Engineer: The target is a bacterial 6-carboxy-5,6,7,8-tetrahydropterin synthase, with this sequence: MYYVTKRLEISAAHRLDLSYESKCTSMHGHNWIITVHCRAEELNADGMVVDFTDIKRTVLGALDHRCLNDILPFNPTAENIARWICDNVEHCYRVDVRESEGNTASYEKDL

The starting binder is an antibody Fv: VH: QVQLVQSGAEVKKPGASVKVSCKASGYTFADYYMHWVRQAPGQGLEWMGYILPRALIIKYNEKFKGKATMTSDTSASTAYMELSSLRSDDTAVYYCARLGTRSDKRAYWGQGTTVTVSS VL: DIVMTQSPSTLSASVGDRVTITCKASQSVDDYLAWYQQKPGKAPKLLISDASSLQSGVPSRFSGSGSGTEFTLTISSLQPDDFATYFCQQLLVSPVTFGQGTKLEIK

Folding the sequences together gives this model.
């Protein structure tokens, strides 16, 4: 099994729909730290699990400098963002999303 | 107002290919996902995938990898879906759609393009 | 993949009847569920988003409820224009999946 990891930073705004009062229900921004974990049993024709530039293009192209509520059909929590990235990156098995210092959510396929 | 207008009906023979177009108006084409959905005669709806034109992000339903190729032309505000190596079971109506987001929960569908594959 | 299962597959009813269509998801989709109406030869028309939010221009006799894995579409008093096929759809995860449809026929 071959493994690769790509760490990315994005700047994006979001607003959460919550059942209780919170400052998170107003539009606000974060500098998100995203770590994408991919694996494959066999390498592709170029000897890679996945091209790191493809990971970067997918994540930044979709999310960077955006309001996530304008892109995503669900409540853009760190957990939902992690799952979305994992579903959209080839060979991805885990994504870590750090919303702010000390606040990290993760999504992992096939625990 | 948002409008999606698709290319006209196609009749093809097995082994041929077809390219369906979907021209968008009334919004910033590059900023929204364009989805493709098929409906075989008398059957339900099947999601084929989407494209985000601003970054050329494409996600295929695994069922249609190798069958379908999605592209876009931002200058023409047009999405394309090409089907290769057509078989009779590719006979269906093919829709483009802009589905809801958290900020805009409306859905906009093209009128559909009928592709008929027969010998 | 999240499997969306509708019941019944076919429903016969008369003008003025109250009808209920059920959609069951194989795992939680929270409230990210839509209901569509489709008539023969036409594209699907969105009726309800987020399980219960009625779309602009949709008659108030349509309503949706549920969350998690079980959802219902209710038509309180059928009109002639309501005879069509109805689909549920989840938009939480890829692949986007639809229910198999419920054909609502005139009795």
């Amino acid at each position: 099994m071959y493994y690769v990891t790509k760490r990315l930073e994005i700047s994006a705004a979001h607003r959460l729909d919550l059942s209780y009062e919170s400052k998170c229900t107003s539009m606000h921004g974060h500098n998100w730290i995203i770590t994408v974990h991919c694996r494959a049993e066999e390498l592709n024709a170029d000897g890679m699990v996945v091209d790191f530039t493809d990971i970067k293009r997918t994540v930044l192209g979709a999310l960077d400098h955006r309001c996530l509520n304008d892109i995503l059909p669900f409540n853009p929590t760190a957990e939902n963002i992690a799952r979305w990235i994992c579903d959209n990156v080839e060979h991805c098995y885990r994504v870590d999303v750090r919303e702010s210092e000390g606040n990290t959510a993760s999504y992992e396929k096939d625990l | 107002q948002v409008q999606l207008v698709q290319s006209g009906a196609e009749v093809k023979k097995p082994g041929a290919s077809v390219k369906v177009s979907c021209k968008a108006s009334g919004y910033t084409f590059a900023d929204y996902y364009m989805h493709w959905v098929r409906q075989a005669p008398g059957q339900g709806l099947e999601w084929m995938g989407y494209i985000l034109p601003r970054a050329l992000i494409i996600k295929y339903n695994e069922k249609f990898k190798g069958k379908a190729t999605m592209t876009s032309d931002t200058s023409a505000s047009t999405a394309y879906m090409e089907l290769s190596s057509l078989r009779s079971d590719d006979t269906a109506v093919y829709y483009c759609a802009r589905l809801g987001t958290r900020s805009d929960k409306r859905a906009y569908w093209g009128q559909g393009t009928t592709v008929t594959v027969s010998s | 993949d999240i499997v969306m299962t509708q019941s019944p597959s076919t429903l016969s009813a008369s003008v003025g009847d109250r009808v209920t269509i059920t959609c069951k998801a194989s795992q939680s989709v929270d409230d990210y569920l839509a209901w569509y109406q489709q008539k023969p030869g036409k594209a699907p028309k969105l009726l309800i988003s987020d399980a219960s939010s009625l779309q602009s221009g949709v008659p108030s006799r349509f309503s949706g409820s549920g969350s998690g894995t079980e959802f219902t579409l209710t038509i309180s008093s059928l009109q002639p224009d309501d005879f069509a096929t109805y689909f549920c759809q989840q938009l939480l995860v890829s692949p986007v999946t639809f229910g198999q449809g419920t054909k609502l026929e005139i009795k």

Numbering runs sequentially along each chain. How does the binder sit?

Analyst: All structures and binding effects here come from computation rather than experiment. I label binder residues VH or VL; the rest belong to the target. CDR-H2 lies against target Arg57, Thr58, Gly61, Ala62 and Arg66. CDR-H3 follows the target from Asn69 to Asn75, partly pairing backbone to backbone, while VL covers target Pro73, Phe74 and Arg83. Framework residue VH Lys65 forms a salt bridge with target Glu90.

Engineer: Each trial builds on the best design so far, the parent sequence. What happens with VH Ala55 to Gln?

Analyst: The alanine rests against target Gly61, and its backbone hydrogen bonds to Arg57. The change is a large predicted loss, with no reliable binding pose. Probably glutamine cannot fit so close to the target helix.

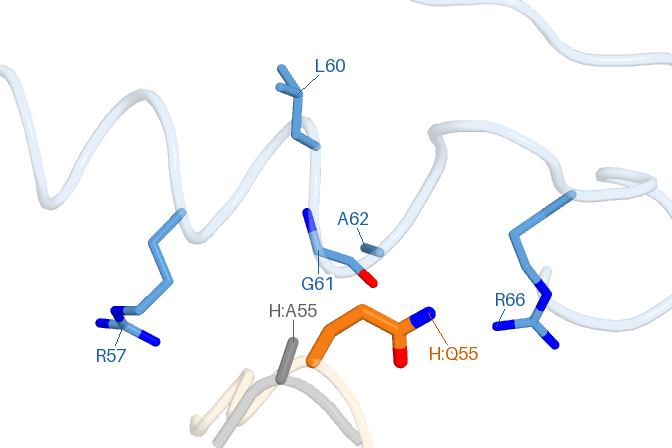
VH Ala55 to Gln, laid onto the parent pose, with the old side chain gray, the new one orange, and target Arg57, Gly61 and Ala62 blue. Only one of the repeated predictions is pictured each time, with dashes for its possible hydrogen bonds; some don't hold up in repeat predictions, and the text doesn't count them.

Engineer: And VH Arg102 to Val, in CDR-H3?

Analyst: The arginine forms a salt bridge with target Asp17, shares backbone hydrogen bonds with Asn69 and Leu72, and touches Asn69, Phe74 and Asn75. Predicted binding is about the same, so the parent sequence stays. Valine loses the salt bridge but keeps the backbone bonds and the contacts with Asn69 and Phe74, suggesting that these matter more than charge.

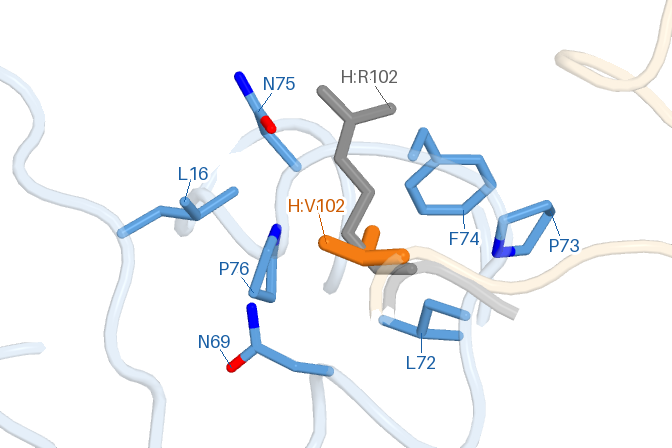
VH Arg102 to Val, near target Asn69, Leu72 and Phe74.

Engineer: What about VH Ile57 to Asp?

Analyst: This CDR-H2 isoleucine lies against target Thr58 and Ala62. Aspartate is computed to be strongly unfavorable, and no convincing pose emerges. Burying a carboxylate against the helix probably costs water contacts that nothing replaces.

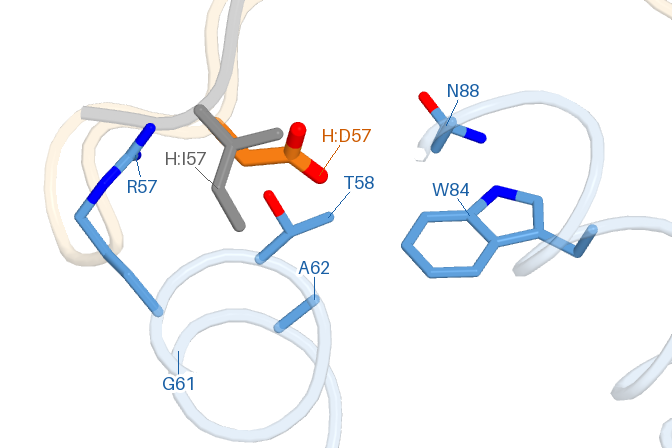
VH Ile57 to Asp, laid onto the parent pose beside target Thr58, Ala62 and Trp84.

Engineer: How does VH Thr101 to Ile fare?

Analyst: The threonine contacts target Asp70 and Ile71. This is a predicted gain, and it becomes the parent sequence. Isoleucine also reaches Leu72 and Pro73, and that extra nonpolar contact may explain it. Elsewhere, VH Asp31 engages target Arg66 and VH Tyr33 hydrogen bonds to the Ile71 backbone, while CDR-H2 gives up bonds to Asn88 and Arg57.

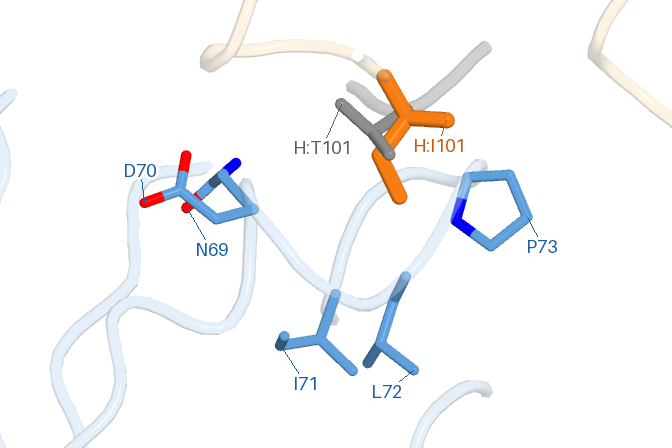
VH Thr101 to Ile, with target Asp70, Ile71, Leu72 and Pro73.

Engineer: What does VH Tyr33 to Phe do?

Analyst: This CDR-H1 tyrosine leans on target Ile71 and bonds to its backbone. The variant is a much poorer predicted binder, without a dependable pose. The arrangement adopted with VH Ile101 may rely on the tyrosine hydroxyl.

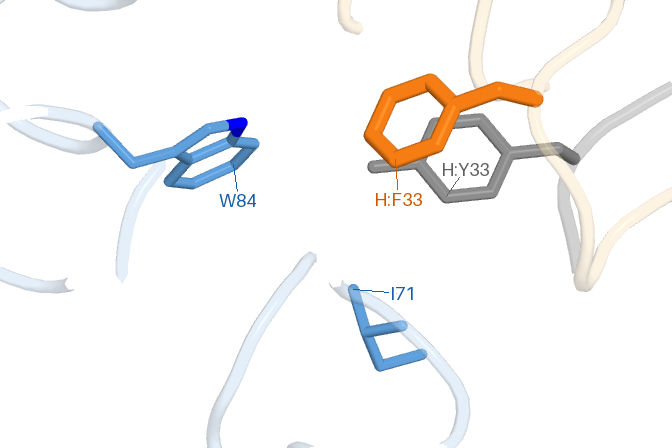
VH Tyr33 to Phe, with target Ile71 and Trp84.

Engineer: And VH Ile57 to Val?

Analyst: In this parent sequence, the isoleucine touches target Thr58, Trp84 and Asn88. The change is a predicted loss. Valine keeps Trp84 and Asn88 but misses Thr58, and VH Ile101 slips off Leu72. In this pose, the longer side chain seems useful for reaching both helices.

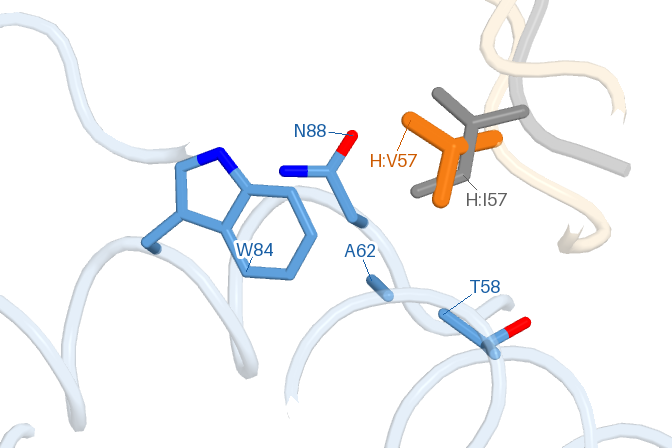
VH Ile57 to Val, among target Thr58, Trp84 and Asn88.

Engineer: What about VH Ser103 to Thr together with VL Leu92 to Asp?

Analyst: The serine hydrogen bonds to target Asp70, and the leucine just grazes Pro73. The pair is computed to be strongly unfavorable, leaving the pose uncertain. An added methyl could crowd CDR-H3, or a charge could be unwelcome beside the proline; this trial cannot separate them.

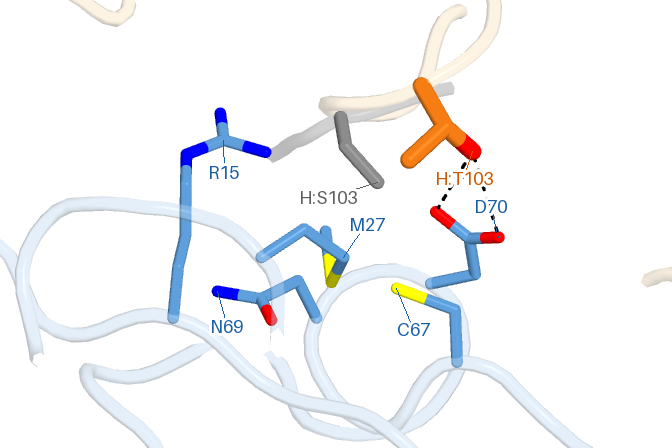
VH Ser103 to Thr, near target Asn69 and Asp70.

Engineer: And VH Ala55 to Thr with VH Asp104 to Asn?

Analyst: The alanine now nestles among target Thr58, Gly61 and Ala62, while the aspartate's backbone bonds to Asp70. The result is a large predicted loss, with no trustworthy pose. Crowding at VH position 55 would fit the glutamine result, but the lost charge at VH position 104 may contribute.

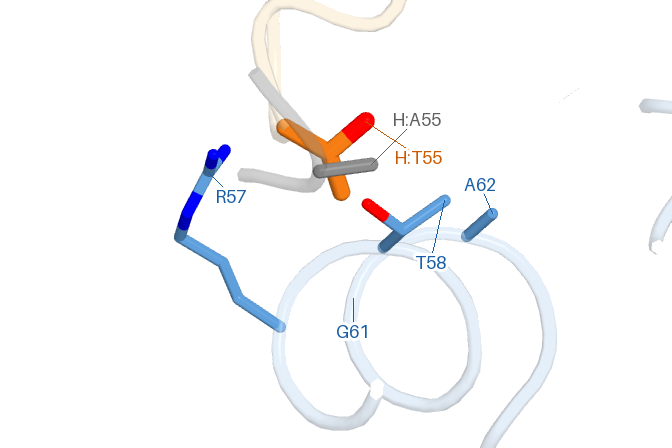
VH Ala55 to Thr, facing target Thr58, Gly61 and Ala62.

Engineer: How about VH Leu56 to Ile with VH Arg102 to Leu?

Analyst: The leucine touches target Arg57; the arginine pairs with Asp17 and lies over Pro73 and Phe74. This variant is a far poorer predicted binder and cannot be placed reliably. Valine's tolerance at VH position 102 casts suspicion on the new branching at VH position 56, but that comes from a different parent sequence, so either change could be responsible.

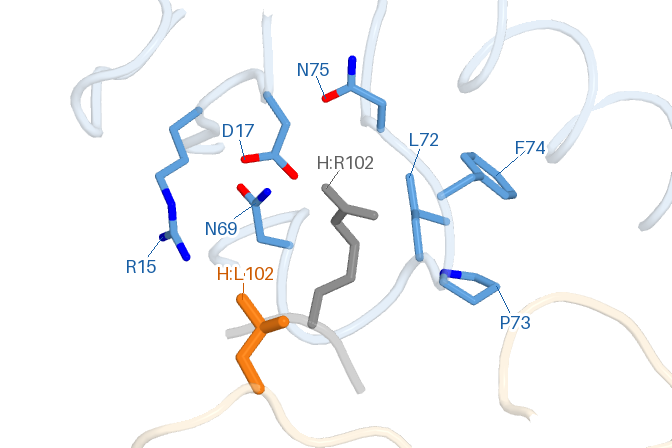
VH Arg102 to Leu, laid onto the parent pose near target Asp17, Pro73 and Phe74.

Engineer: What happens with VH Asp31 to Ser?

Analyst: This CDR-H1 aspartate lies against target Arg66, making a salt bridge and a backbone hydrogen bond. Serine is computed to be unfavorable. It keeps only the backbone bond, and new bonds from VH Arg54 to the target backbone at Gly61 and Asp64 apparently fail to replace the charge pair.

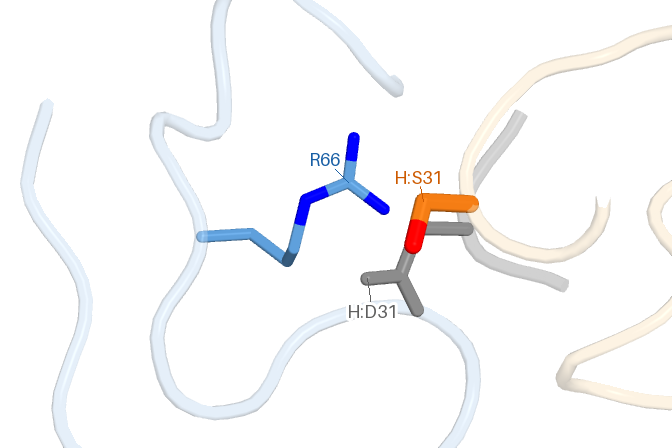
VH Asp31 to Ser, beside target Arg66.

Engineer: And VH Asp31 to Gly?

Analyst: Starting from the same contacts with target Arg66, this is also a predicted loss. The backbone bond again survives, while VH Ile101 loses touch with Pro73. Both replacements remove the salt bridge, which points to its value in this parent sequence.

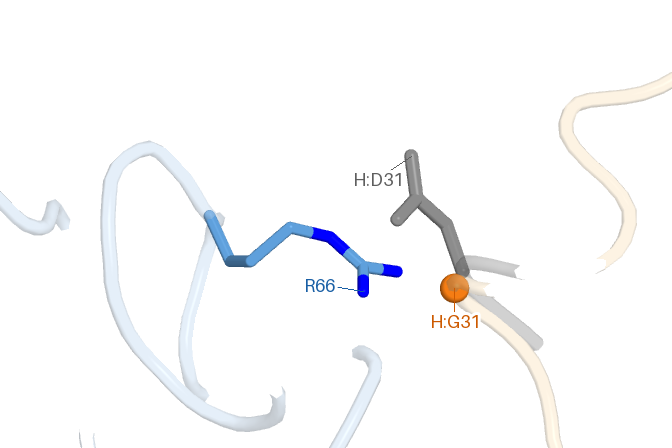
VH Asp31 to Gly, beside target Arg66.

Engineer: What does VH Leu56 to Tyr do?

Analyst: The leucine rests on target Arg57. Tyrosine brings a large predicted loss and no credible pose. Its ring may fit poorly there; a need for leucine's shape would also agree with the earlier isoleucine variant.

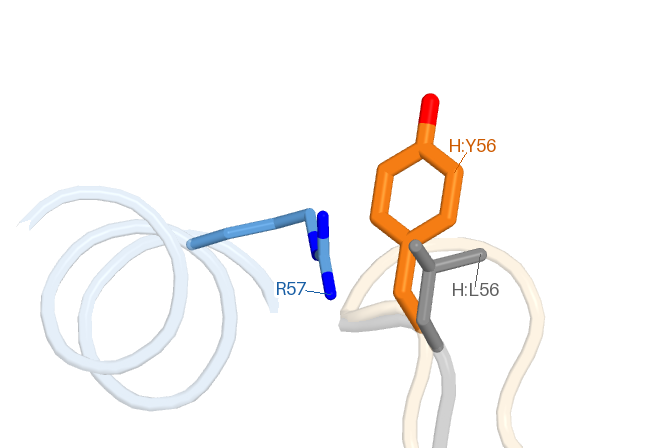
VH Leu56 to Tyr, next to target Arg57.

Engineer: How does VL Leu92 to Asp fare alone?

Analyst: This CDR-L3 leucine only brushes target Pro73. The change is computed to be strongly unfavorable, with no settled pose. That light contact hardly explains it, although a charge near target Pro73 and Phe74 may be costly. It could account for the earlier paired loss, leaving VH Ser103 to Thr unresolved.

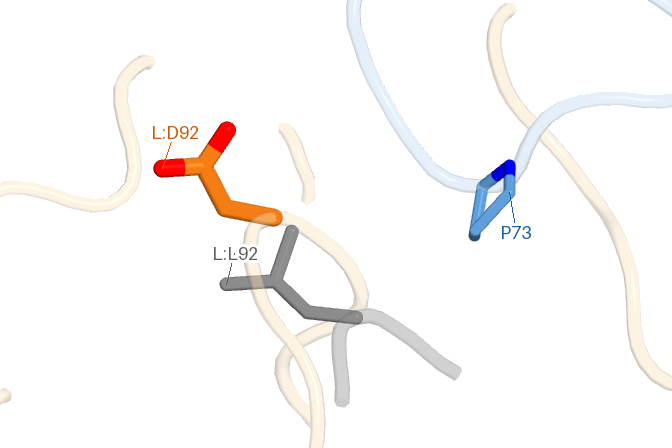
VL Leu92 to Asp, near target Pro73.

Engineer: What about VH Tyr33 to Phe together with VH Ile101 to Thr?

Analyst: The tyrosine touches target Ile71 and bonds to its backbone, and the isoleucine spans Asp70 to Pro73. The combination is a better predicted binder and becomes the parent sequence. Phenylalanine contacts Ile71 and Trp84, while threonine retreats to Asp70 and Ile71. VH Tyr50 regains its bond to Asn88, and the VH Leu56 backbone bonds to Arg57.

This design differs from the start only by VH Phe33, so the same ring is favored with VH Thr101 and disfavored with VH Ile101. Threonine probably permits a pose in which nonpolar packing serves better than the hydroxyl.

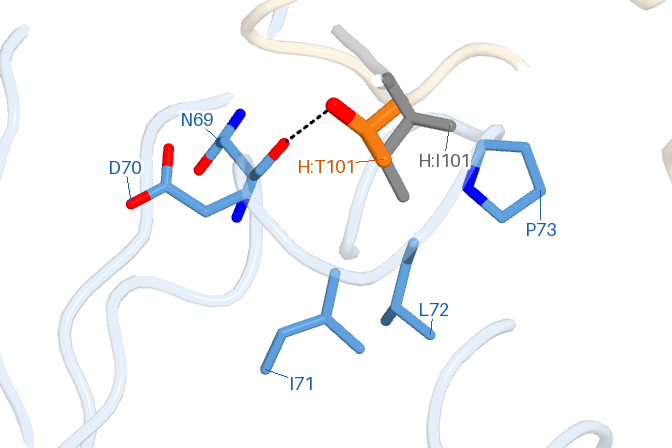
VH Ile101 to Thr, with target Asp70, Ile71, Leu72 and Pro73.

Engineer: And VL Asp31 to Tyr with VL Val93 to Ser?

Analyst: The aspartate has no consistent target contact, and the valine touches target Arg83. Together the changes give a predicted gain, and both carry forward. The serine hydrogen bonds to Asp87, which neighboring VL Ser94 now also touches and bonds through its backbone. The tyrosine merely skims Asn75. The polar contacts with Asp87 are a plausible cause, but neither change is isolated.

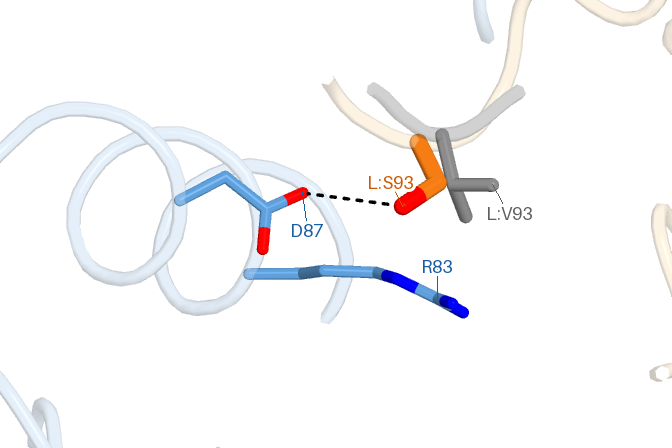
VL Val93 to Ser, with target Arg83 and Asp87.

Engineer: What happens with VH Arg54 to Gln?

Analyst: The arginine bonds to the target Gly61 backbone and lies against Arg66, bringing positive charges together. The change is computed to be roughly neutral and is not kept. Glutamine retains the Gly61 bond and adds one to Arg66, but VH Ala55 loses its backbone bond to Arg57, perhaps offsetting the relief from repulsion.

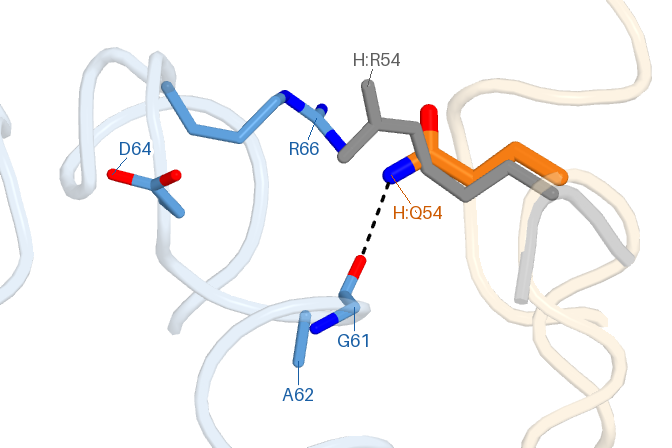
VH Arg54 to Gln, near target Gly61 and Arg66.

Engineer: How does VH Ile57 to Val fare in this parent sequence?

Analyst: The isoleucine now contacts target Thr58, Gly61 and Ala62. Here valine is computed to be favorable, and it is kept. It holds Thr58 and Gly61, and VH Tyr50 gains a hydrogen bond to Trp84, although VH Ala55 loses its bond to Arg57. Unlike before, the shorter side chain still reaches Thr58, and it may let its neighbors settle closer.

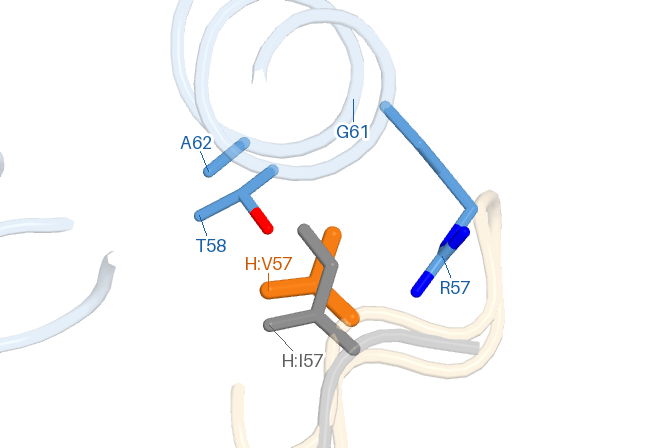
VH Ile57 to Val, facing target Thr58, Gly61 and Ala62.

Engineer: And VH Arg102 to Gln?

Analyst: The arginine pairs with target Asp17, bonds to the backbone at Asn69, Leu72 and Pro73, and lies along Asn69 and Pro73 to Asn75. Predicted binding is essentially unchanged, so arginine stays. Glutamine keeps the backbone pairing with Asn69 and Leu72, touches Phe74 and adds a hydrogen bond to Asn69. Again the salt bridge looks dispensable.

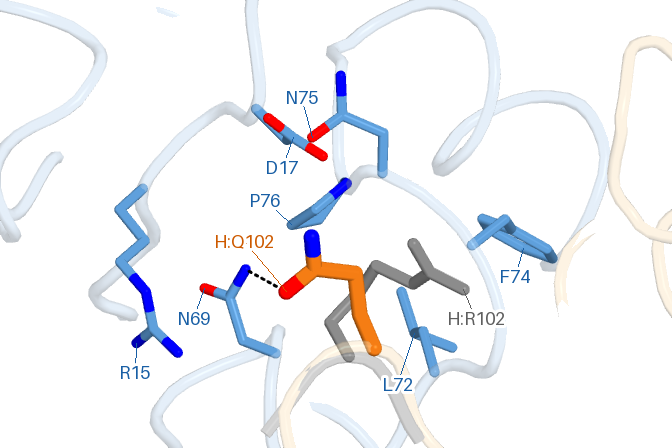
VH Arg102 to Gln, with target Asp17, Asn69, Leu72 and Phe74.

Engineer: Which design comes out best overall?

Analyst: The one carrying VH Tyr33 to Phe, VH Ile57 to Val, VL Asp31 to Tyr and VL Val93 to Ser. It is a far better predicted binder than the start, with a confidently modelled interface. Its sequence is: VH: QVQLVQSGAEVKKPGASVKVSCKASGYTFADYFMHWVRQAPGQGLEWMGYILPRALVIKYNEKFKGKATMTSDTSASTAYMELSSLRSDDTAVYYCARLGTRSDKRAYWGQGTTVTVSS VL: DIVMTQSPSTLSASVGDRVTITCKASQSVDYYLAWYQQKPGKAPKLLISDASSLQSGVPSRFSGSGSGTEFTLTISSLQPDDFATYFCQQLLSSPVTFGQGTKLEIK

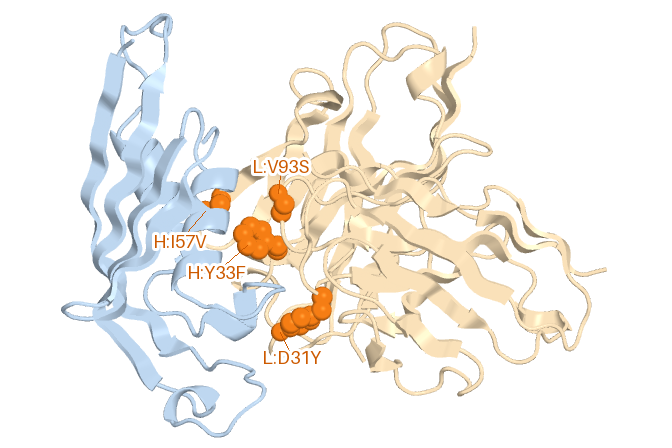
The whole final complex, with the target pale blue, the binder pale orange, and side chains that differ from the start as orange spheres.

Engineer: So what does this target want from a binder?

Analyst: The predictions favor a CDR-H3 backbone paired with target Asn69 and Leu72, with VH position 102 tolerating arginine, valine or glutamine. Around it, they favor closely fitted nonpolar side chains: VH Ala55, VH Leu56 and VH Val57 by the helix bearing target Gly61, and VH Phe33 against Ile71 and Trp84, provided VH Thr101 accompanies it. Whether valine or isoleucine suits VH position 57 depends on the surrounding sequence. Among polar contacts, they favor VH Asp31 near target Arg66, and VL Ser93 at Asp87, seen only together with VL Tyr31.

They argue against enlarging VH Ala55, putting tyrosine at VH position 56, trimming VH Asp31, or placing aspartate at VH position 57 or VL position 92.